Mutating a nanobody against elongation factor 1-beta

The target was elongation factor 1-beta from Candidatus Micrarchaeota: MGTAAVIIKVFPESPEMLEKVKCSIQNELKPYKLEEEEVAFGMKALKVTILVKDSSGGSDIEEKLKKIPGVSEVQTEEVTLI

The starting nanobody, numbered sequentially along its chain, was: QVQLVETGGGLVQPGGSLRLSCTASGYPASFYIDNWVRQAPGKGLEWLSGIFHRSGSKYYVDSVKGRFTISRDNAKNTLYLQMNSLQPDDTAVYFCARVDFGPGGGEYEYWGQGTQVTVSS

In silico complex, binder last:
């Protein structure tokens, strides 16, 4: 049993909501890393890295992220043991 | 692999309306964003609007807000663009485009062939 890095892409409802969502994620989940990422057509998403001791914890993280005001979509991209 | 086909373009008078359709076929990803993009004569591509497949959240470039409405019919796998109050500046080839988000974070773009919209008296 080891530590996993769970990488989740988070899409805001609108470009105007990006900063509010970013602040909410930082405060509520305190992720290991939080980055802006360019996606197609100049849209931005947030790439959220969270460390968990159990790789199955990623689904709970998605539910928490979906409840944040201003979040439109979330998608777990990767689970990597470290 | 996704294939996109636009229909509904044509000639319309200034102030008129058109509804564009984009029908998707093929094997869809679990998450994608559908978009409308246009190219006016002698100009580059201009992104107009997008809709998130799962949430249905919509956004628009400022120049078309209030005039254009993006929507989807998931049962028909069809994307729509309702265009109202059309002006000569809206004359362009209109494309639908899909951005798929696959496992492992891959992004893939798919494009239709385009449909001509001409706004002229």
């Amino acid at each position: 049993m080891g530590t996993a890095a769970v990488i989740i892409k988070v899409f805001p409802e609108s470009p105007e909501m990006l900063e509010k969502v970013k602040c909410s994620i930082q405060n509520e989940l305190k992720p290991y890393k939080l980055e802006e990422e360019e996606v197609a057509f100049g849209m931005k998403a947030l790439k959220v890295t969270i460390l968990v001791k159990d790789s199955s914890g990623g689904s709970d993280i998605e539910e928490k992220l979906k409840k944040i005001p201003g979040v439109s979509e979330v998608q777990t991209e990767e689970v990597t043991l470290i | 692999q996704v294939q996109l086909v636009e229909t509904g373009g044509g000639l319309v008078q200034p102030g008129g309306s058109l509804r564009l359709s984009c029908t998707a076929s093929g094997y869809p990803a679990s998450f994608y964003i559908d978009n409308w993009v246009r190219q006016a004569p002698g100009k580059g591509l201009e992104w107009l609007s997008g809709i998130f497949h799962r949430s249905g959240s919509k956004y628009y470039v400022d120049s078309v807000k209030g005039r254009f409405t993006i929507s989807r019919d998931n049962a028909k796998n069809t994307l729509y663009l309702q265009m109202n109050s059309l002006q000569p500046d809206d004359t362009a080839v209109y494309f639908c485009a899909r951005v798929d988000f696959g496992p492992g974070g891959g992004e893939y773009e798919y494009w239709g062939q385009g449909t001509q919209v001409t706004v002229s008296s």

All structures and binding outcomes here were computed, not measured.

The first mutant was S30T/F101M/E107I. The binder's Ser30 grazed target Gln75, its Phe101 contacted target Phe11, Val39 and Gln75, and its Glu107 formed a salt bridge with target Lys9. Predicted affinity turned out about the same, so the starting design remained the current lead. Met101 kept only target Phe11 and the salt bridge vanished, suggesting that this charge pair was dispensable.

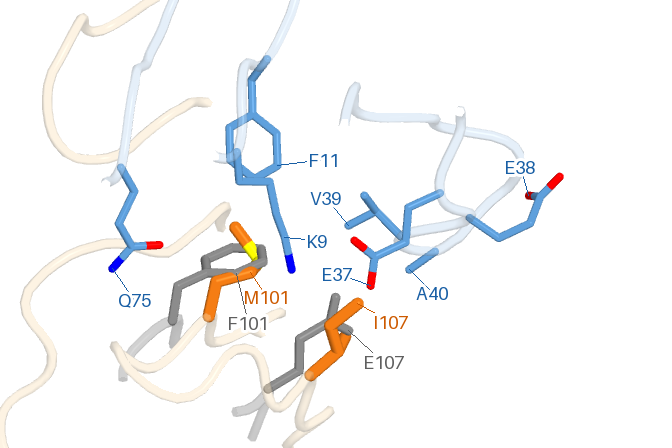
F101M/E107I near target Lys9, Phe11 and Val39, with old side chains gray, new ones orange and target residues blue. Only one of the repeated predictions is pictured each time, with dashes for its possible hydrogen bonds; the text counts only contacts that most of the models share.

F31Y/R54P/S57I changed Phe31, which lay against target Phe11, Glu73 and Gln75; Arg54, salt-bridged to target Glu73; and Ser57, hydrogen-bonded to target Ser72. Next to the current lead, it was predicted to bind worse. No reliable pose emerged, though proline and isoleucine side chains cannot supply those polar bonds.

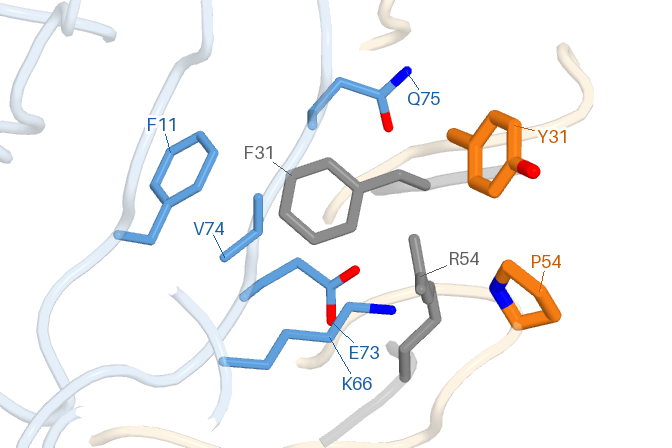
F31Y/R54P near target Phe11, Glu73 and Gln75.

In I33R/F52M/S55L, Ile33 had touched target Met43, Phe52 had covered target Phe11, Ser72 and Glu73, and Ser55 had hydrogen-bonded to the latter two. Following these mutations, modelled binding was reduced. The complex was too uncertain to show why.

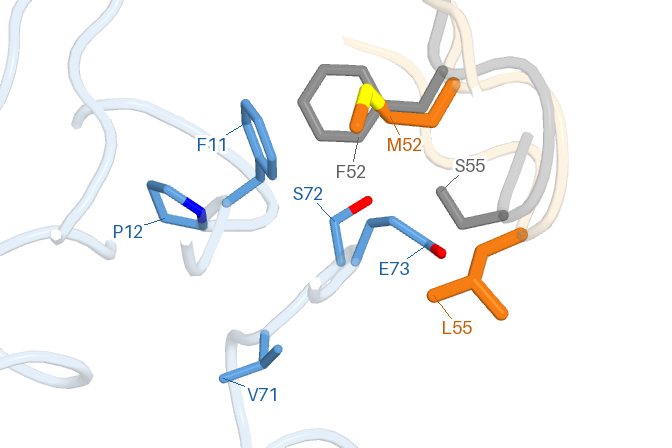
F52M/S55L near target Phe11, Ser72 and Glu73.

S57T/E109I altered Ser57, the partner of target Ser72, and Glu109, which rested on target Ala40. Predicted affinity rose sharply, and this became the current lead. Thr57 kept the hydrogen bond while adding packing against target Glu13 and Ser72, and Ile109 reached target Phe41. An extra methyl group beside the hydroxyl and a nonpolar neighbor for the aromatic ring may both have helped.

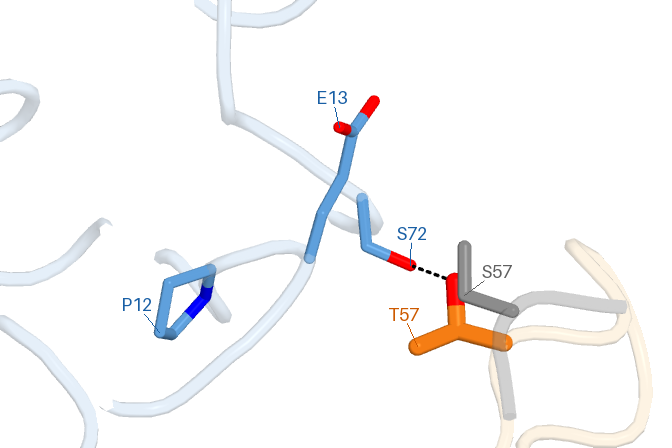
S57T beside target Pro12, Glu13 and Ser72.

F31M/F52R/G104D replaced two phenylalanines lying on target Phe11 and Glu73, plus Gly104, whose backbone bonded to that of target Glu77. It was predicted to weaken binding greatly. Arg52 formed a salt bridge with target Glu73, but the binder's Arg54 lost its own, and Asp104 made no lasting contact. The design seemingly just traded salt bridges while giving up a backbone bond.

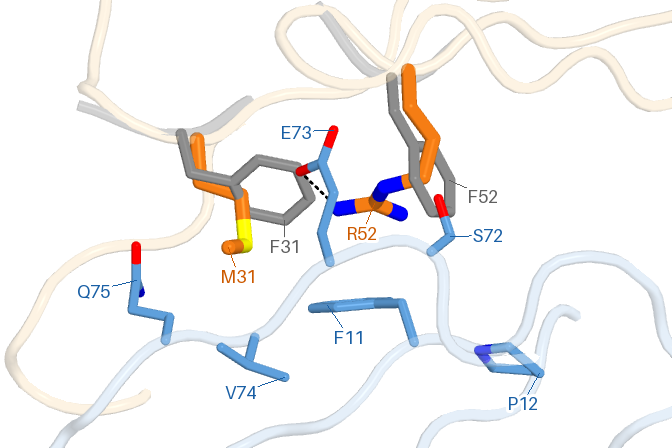
F31M/F52R around target Phe11 and Glu73.

F31A/T57G trimmed Phe31, on target Phe11 and Glu73, and Thr57, on target Glu13 and Ser72. The computed verdict was strongly destabilizing for binding. Ala31 and Gly57 hardly reached the target, probably being too small to fill the vacated space.

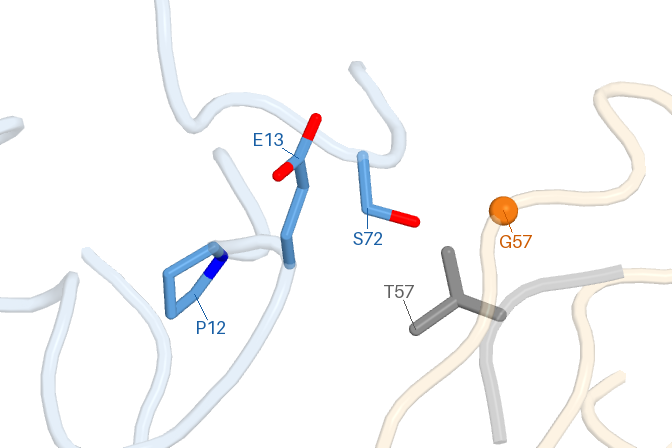
T57G beside target Glu13 and Ser72.

R54N/V99Y exchanged Arg54, bonded to target Glu73 and Val74, and Val99, which sat against target Ala40 and Phe41. Predicted affinity turned out far lower. Neutral Asn54 lost the salt bridge, while Tyr99 touched target Val39 and Ala40. Neither it nor the binder's Ile109 now met target Phe41, perhaps because tyrosine was too bulky there.

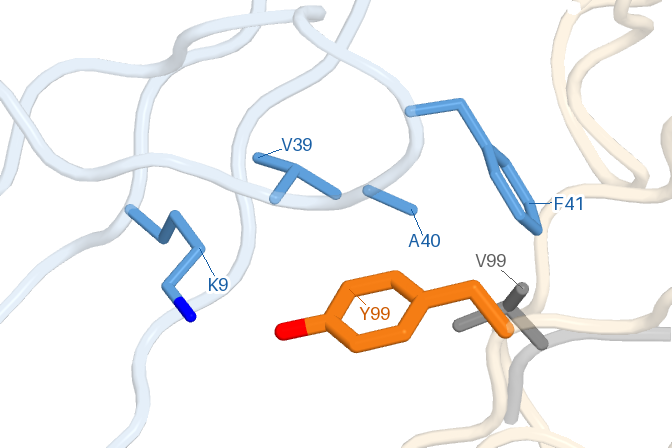
V99Y near target Val39, Ala40 and Phe41.

In Y59I/I109K, Tyr59 had hydrogen-bonded to the backbone of target Pro12 and lain along target Glu13, Ser14, Pro15 and Met43, while Ile109 had touched target Ala40 and Phe41. The mutant was expected to bind much worse than the current lead. Ile59 retained only target Met43, and Lys109 only target Ala40. Losing tyrosine's reach and putting a charge by a nonpolar patch were both plausible costs.

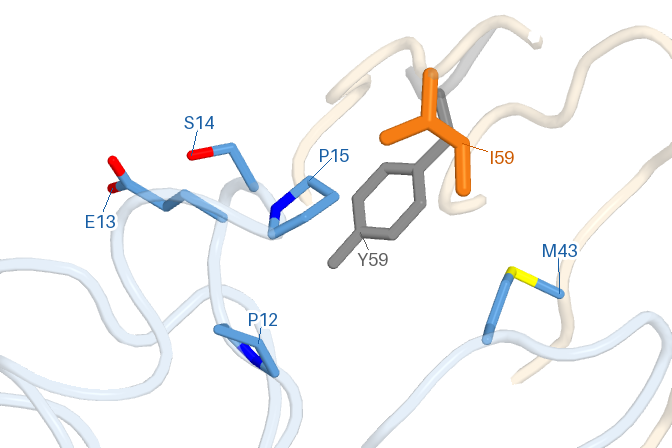
Y59I beside target Pro12, Glu13 and Met43.

F31Y/R54N/G105N involved Phe31 on target Phe11, Arg54 on target Glu73, and Gly105, which skimmed target Lys9 and Glu77. Modelled binding was greatly reduced. With no dependable pose, removal of arginine's charge was only one possible explanation.

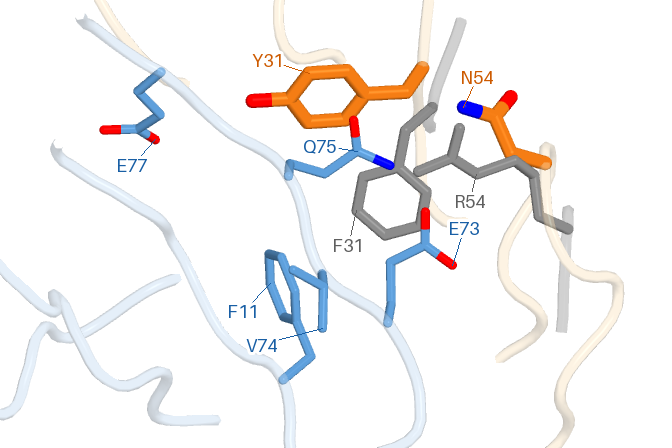
F31Y/R54N near target Phe11, Glu73 and Val74.

S55L/G105Y enlarged Ser55, hydrogen-bonded to target Ser72, and the lightly engaged Gly105. Predicted affinity fell steeply. Leu55 packed against target Glu13 and Ser72, and Tyr105 against target Thr76 and Glu77. However, binder positions 55 and 57 lost their hydrogen bonds to that serine, and Phe52 came off target Phe11 and Glu73. The added packing apparently could not compensate.

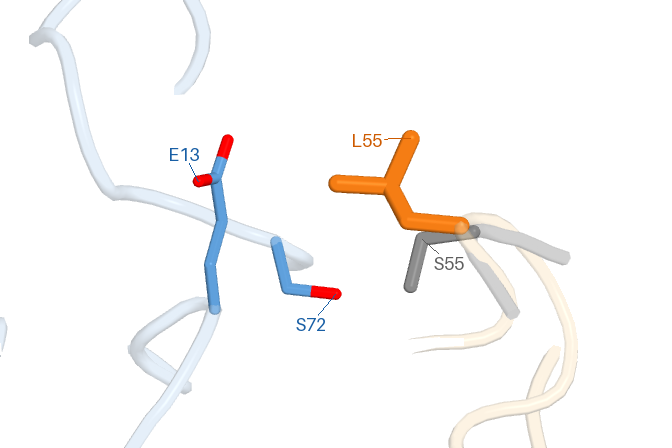
S55L near target Glu13 and Ser72, with the old binder laid onto the new pose.

F31L/G102L changed Phe31, on target Phe11 and Glu73, and Gly102, which had no stable partner. It was predicted to strengthen binding and became the current lead. Leu31 kept both contacts and added target Gln75, which Leu102 only brushed. Leucine may have fitted position 31 better than a flat ring, though neither mutation was tested alone.

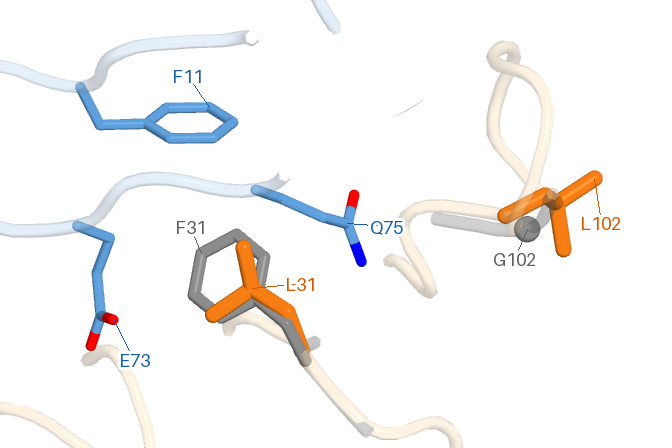
F31L/G102L near target Phe11, Glu73 and Gln75.

In S55H/E107Y, Ser55 had hydrogen-bonded to target Ser72 and Glu73, and Glu107 to the backbone of target Ala40. The pair was computed to be strongly destabilizing. His55 held target Glu73 but not Ser72, and Tyr107 kept its packing without the hydrogen bond. The rings probably could not reproduce the original bonding geometry.

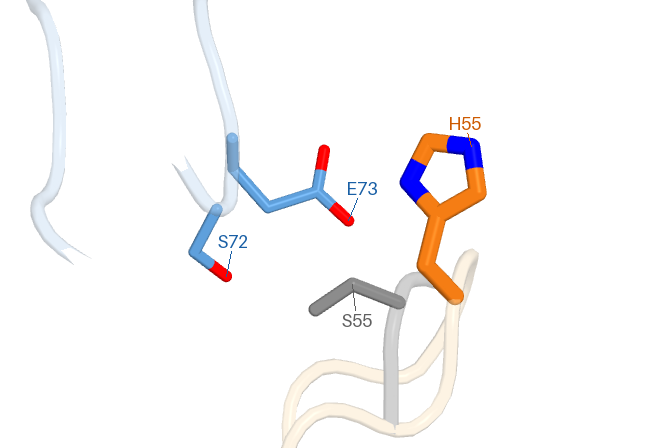
S55H beside target Ser72 and Glu73.

R54Y/V99Y replaced Arg54, paired with target Glu73, and Val99, on target Ala40 and Phe41. Predicted affinity came out far lower. There was no trustworthy pose to interpret, but the result echoed R54N/V99Y.

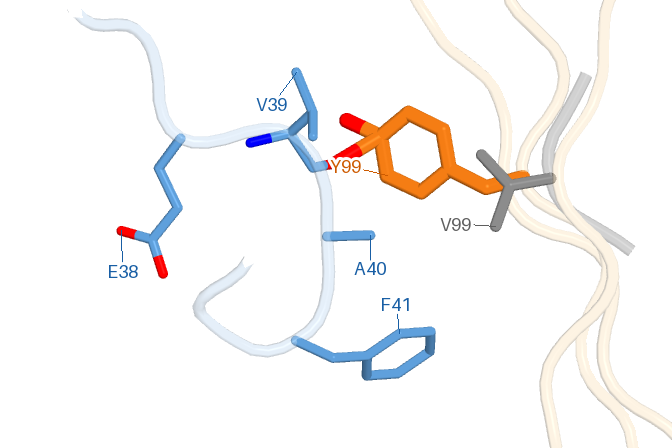
V99Y with target Glu38, Val39, Ala40 and Phe41.

I33L/P103Y/G106D changed Ile33, on target Met43, along with Pro103 and Gly106, both just touching target Glu77. The mutant was predicted to bind better and took over as the current lead. Leu33 kept target Met43, Tyr103 lay against target Glu77 and Glu78, and Asp106 found no consistent partner. The ring's added surface was a plausible, though not isolated, cause.

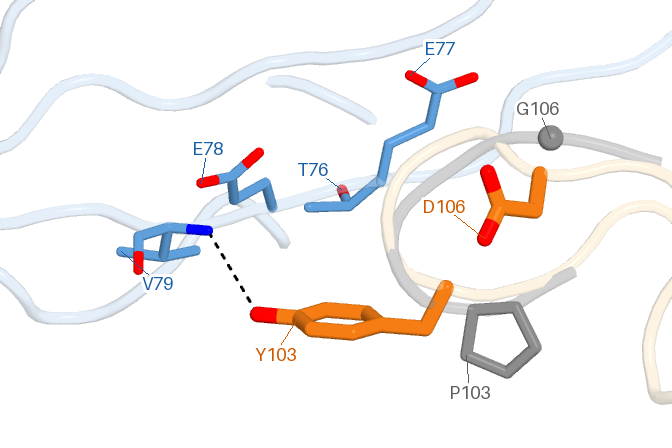
P103Y/G106D near target Glu77 and Glu78.

Y59I/F101Y altered Tyr59, which contacted target Pro12, Glu13 and Met43, and Phe101, which contacted target Phe11, Val39 and Gln75. Modelled binding was sharply reduced. Ile59 kept only target Glu13, and Tyr101 only target Phe11. Since the first mutant tolerated similar losses at binder position 101, Y59I seemed the likelier culprit.

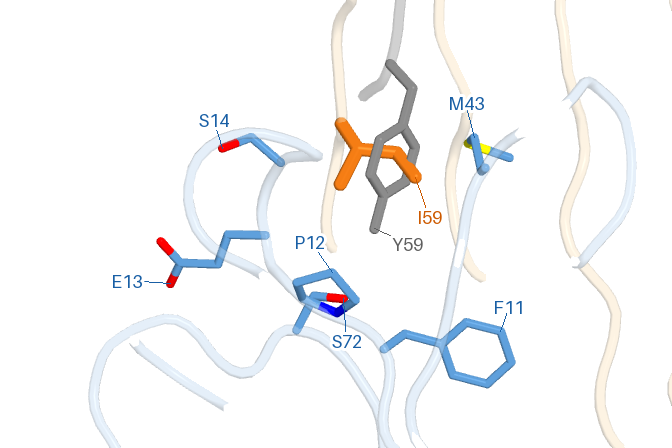
Y59I near target Pro12, Glu13 and Met43.

L31Y/S55T/T57I changed Leu31, on target Phe11, Glu73 and Gln75, and the two binder residues hydrogen-bonded to target Ser72. Predicted affinity dropped far below that of the current lead. Tyr31 lost target Gln75, Thr55 scarcely made contact, and Ile57 packed without a hydrogen bond. Position 57 appeared to need its hydroxyl, while even threonine may have crowded position 55.

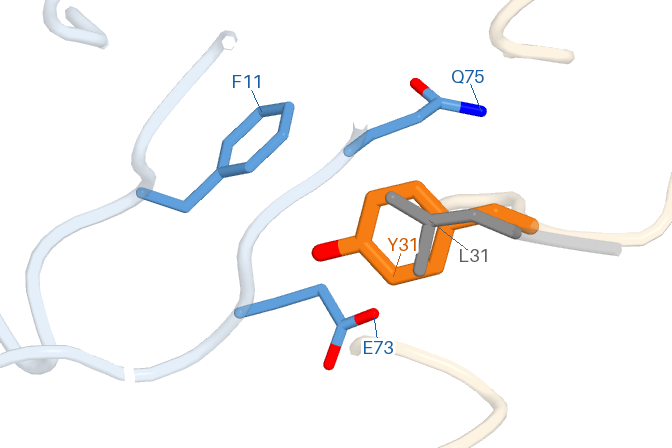
L31Y beside target Phe11, Glu73 and Gln75.

F52N/Y59N/G105K replaced Phe52, on target Phe11 and Glu73; Tyr59, on target Pro12, Glu13 and Met43; and Gly105, near target Lys9. It was predicted to weaken binding severely. The nanobody shifted, with Asn59 hydrogen-bonding to target Glu13, Asn52 hardly engaged and Lys105 unpartnered. The two rings had probably helped hold the orientation.

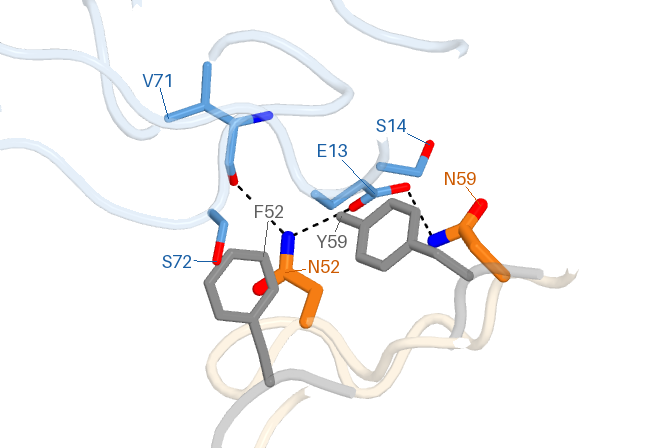
F52N/Y59N near target Glu13, Ser14 and Ser72, with the old binder laid onto the new pose.

L31F/T57S restored the starting residues in place of Leu31, on target Phe11, Glu73 and Gln75, and Thr57, on target Glu13 and Ser72. The computed verdict was destabilizing. Phe31 touched the same partners, Ser57 kept only its hydrogen bond, and the binder's Phe101 lost target Val39 and Gln75. This suggested that at least one of the reversed mutations had been useful.

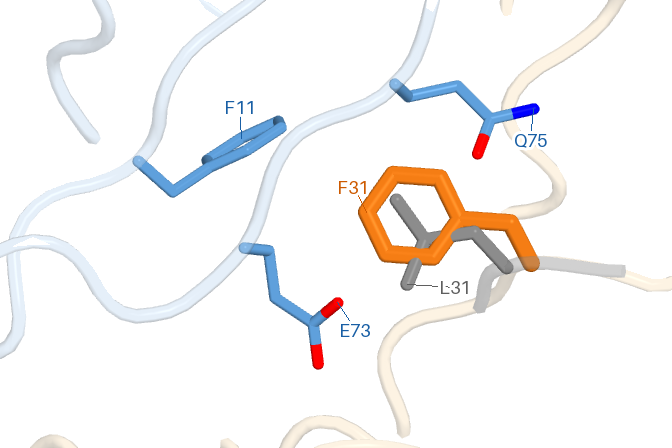
L31F beside target Phe11, Glu73 and Gln75.

In R54Y/Y59N/Y103N, Arg54 had bonded to target Glu73 and Val74, Tyr59 had contacted target Pro12, Glu13 and Met43, and Tyr103 had covered target Glu77 and Glu78. Predicted affinity turned out lower. Tyr54 merely grazed target Glu73, Asn59 bonded to the backbone of target Glu13, and Asn103 disengaged. The lost salt bridge and ring packing may both have contributed.

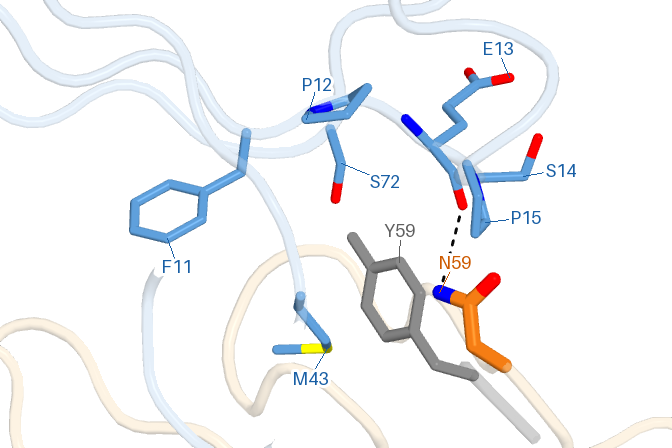
Y59N near target Pro12, Glu13 and Met43.

The best design carried F31L/I33L/S57T/G102L/P103Y/G106D/E109I and was predicted to bind far better than the start, with a confidently modelled interface. Its sequence was: QVQLVETGGGLVQPGGSLRLSCTASGYPASLYLDNWVRQAPGKGLEWLSGIFHRSGTKYYVDSVKGRFTISRDNAKNTLYLQMNSLQPDDTAVYFCARVDFLYGGDEYIYWGQGTQVTVSS

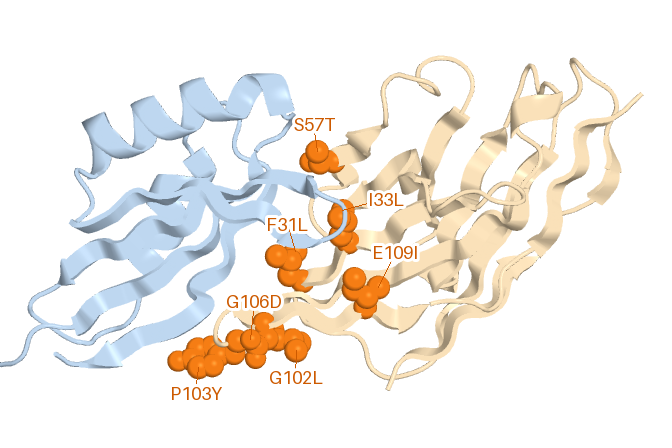
The final complex, with the target pale blue, the binder pale orange and side chains that differ from the start as orange spheres.

The predictions favored a binder that covered the target's exposed nonpolar residues. Target Phe41 was surrounded by the binder's Asn35, Val37, Trp47, Ala97, Val99, Ile109 and Trp111, with compact nonpolar side chains preferred at 99 and 109. Target Phe11 was met by leucine at binder position 31 and phenylalanines at 52 and 101, and target Met43 by the binder's Leu33 and Tyr59.

Around target Ser72 and Glu73, they favored polar partners on the binder: arginine at 54 for the salt bridge, serine at 55 for close hydrogen bonds, and threonine at 57 for a hydroxyl plus packing. Tyrosine suited position 59, where it reached the backbone of target Pro12, and position 103, where it lay over target Glu77 and Glu78 next to the backbone bond made by the binder's Gly104.

The predictions disfavored enlarging binder positions 55 or 99, removing the charge at 54 or the hydroxyl at 57, stripping the rings from 52 or 59, and placing a charge at 109. Because every mutant combined mutations, each of these preferences remained an inference.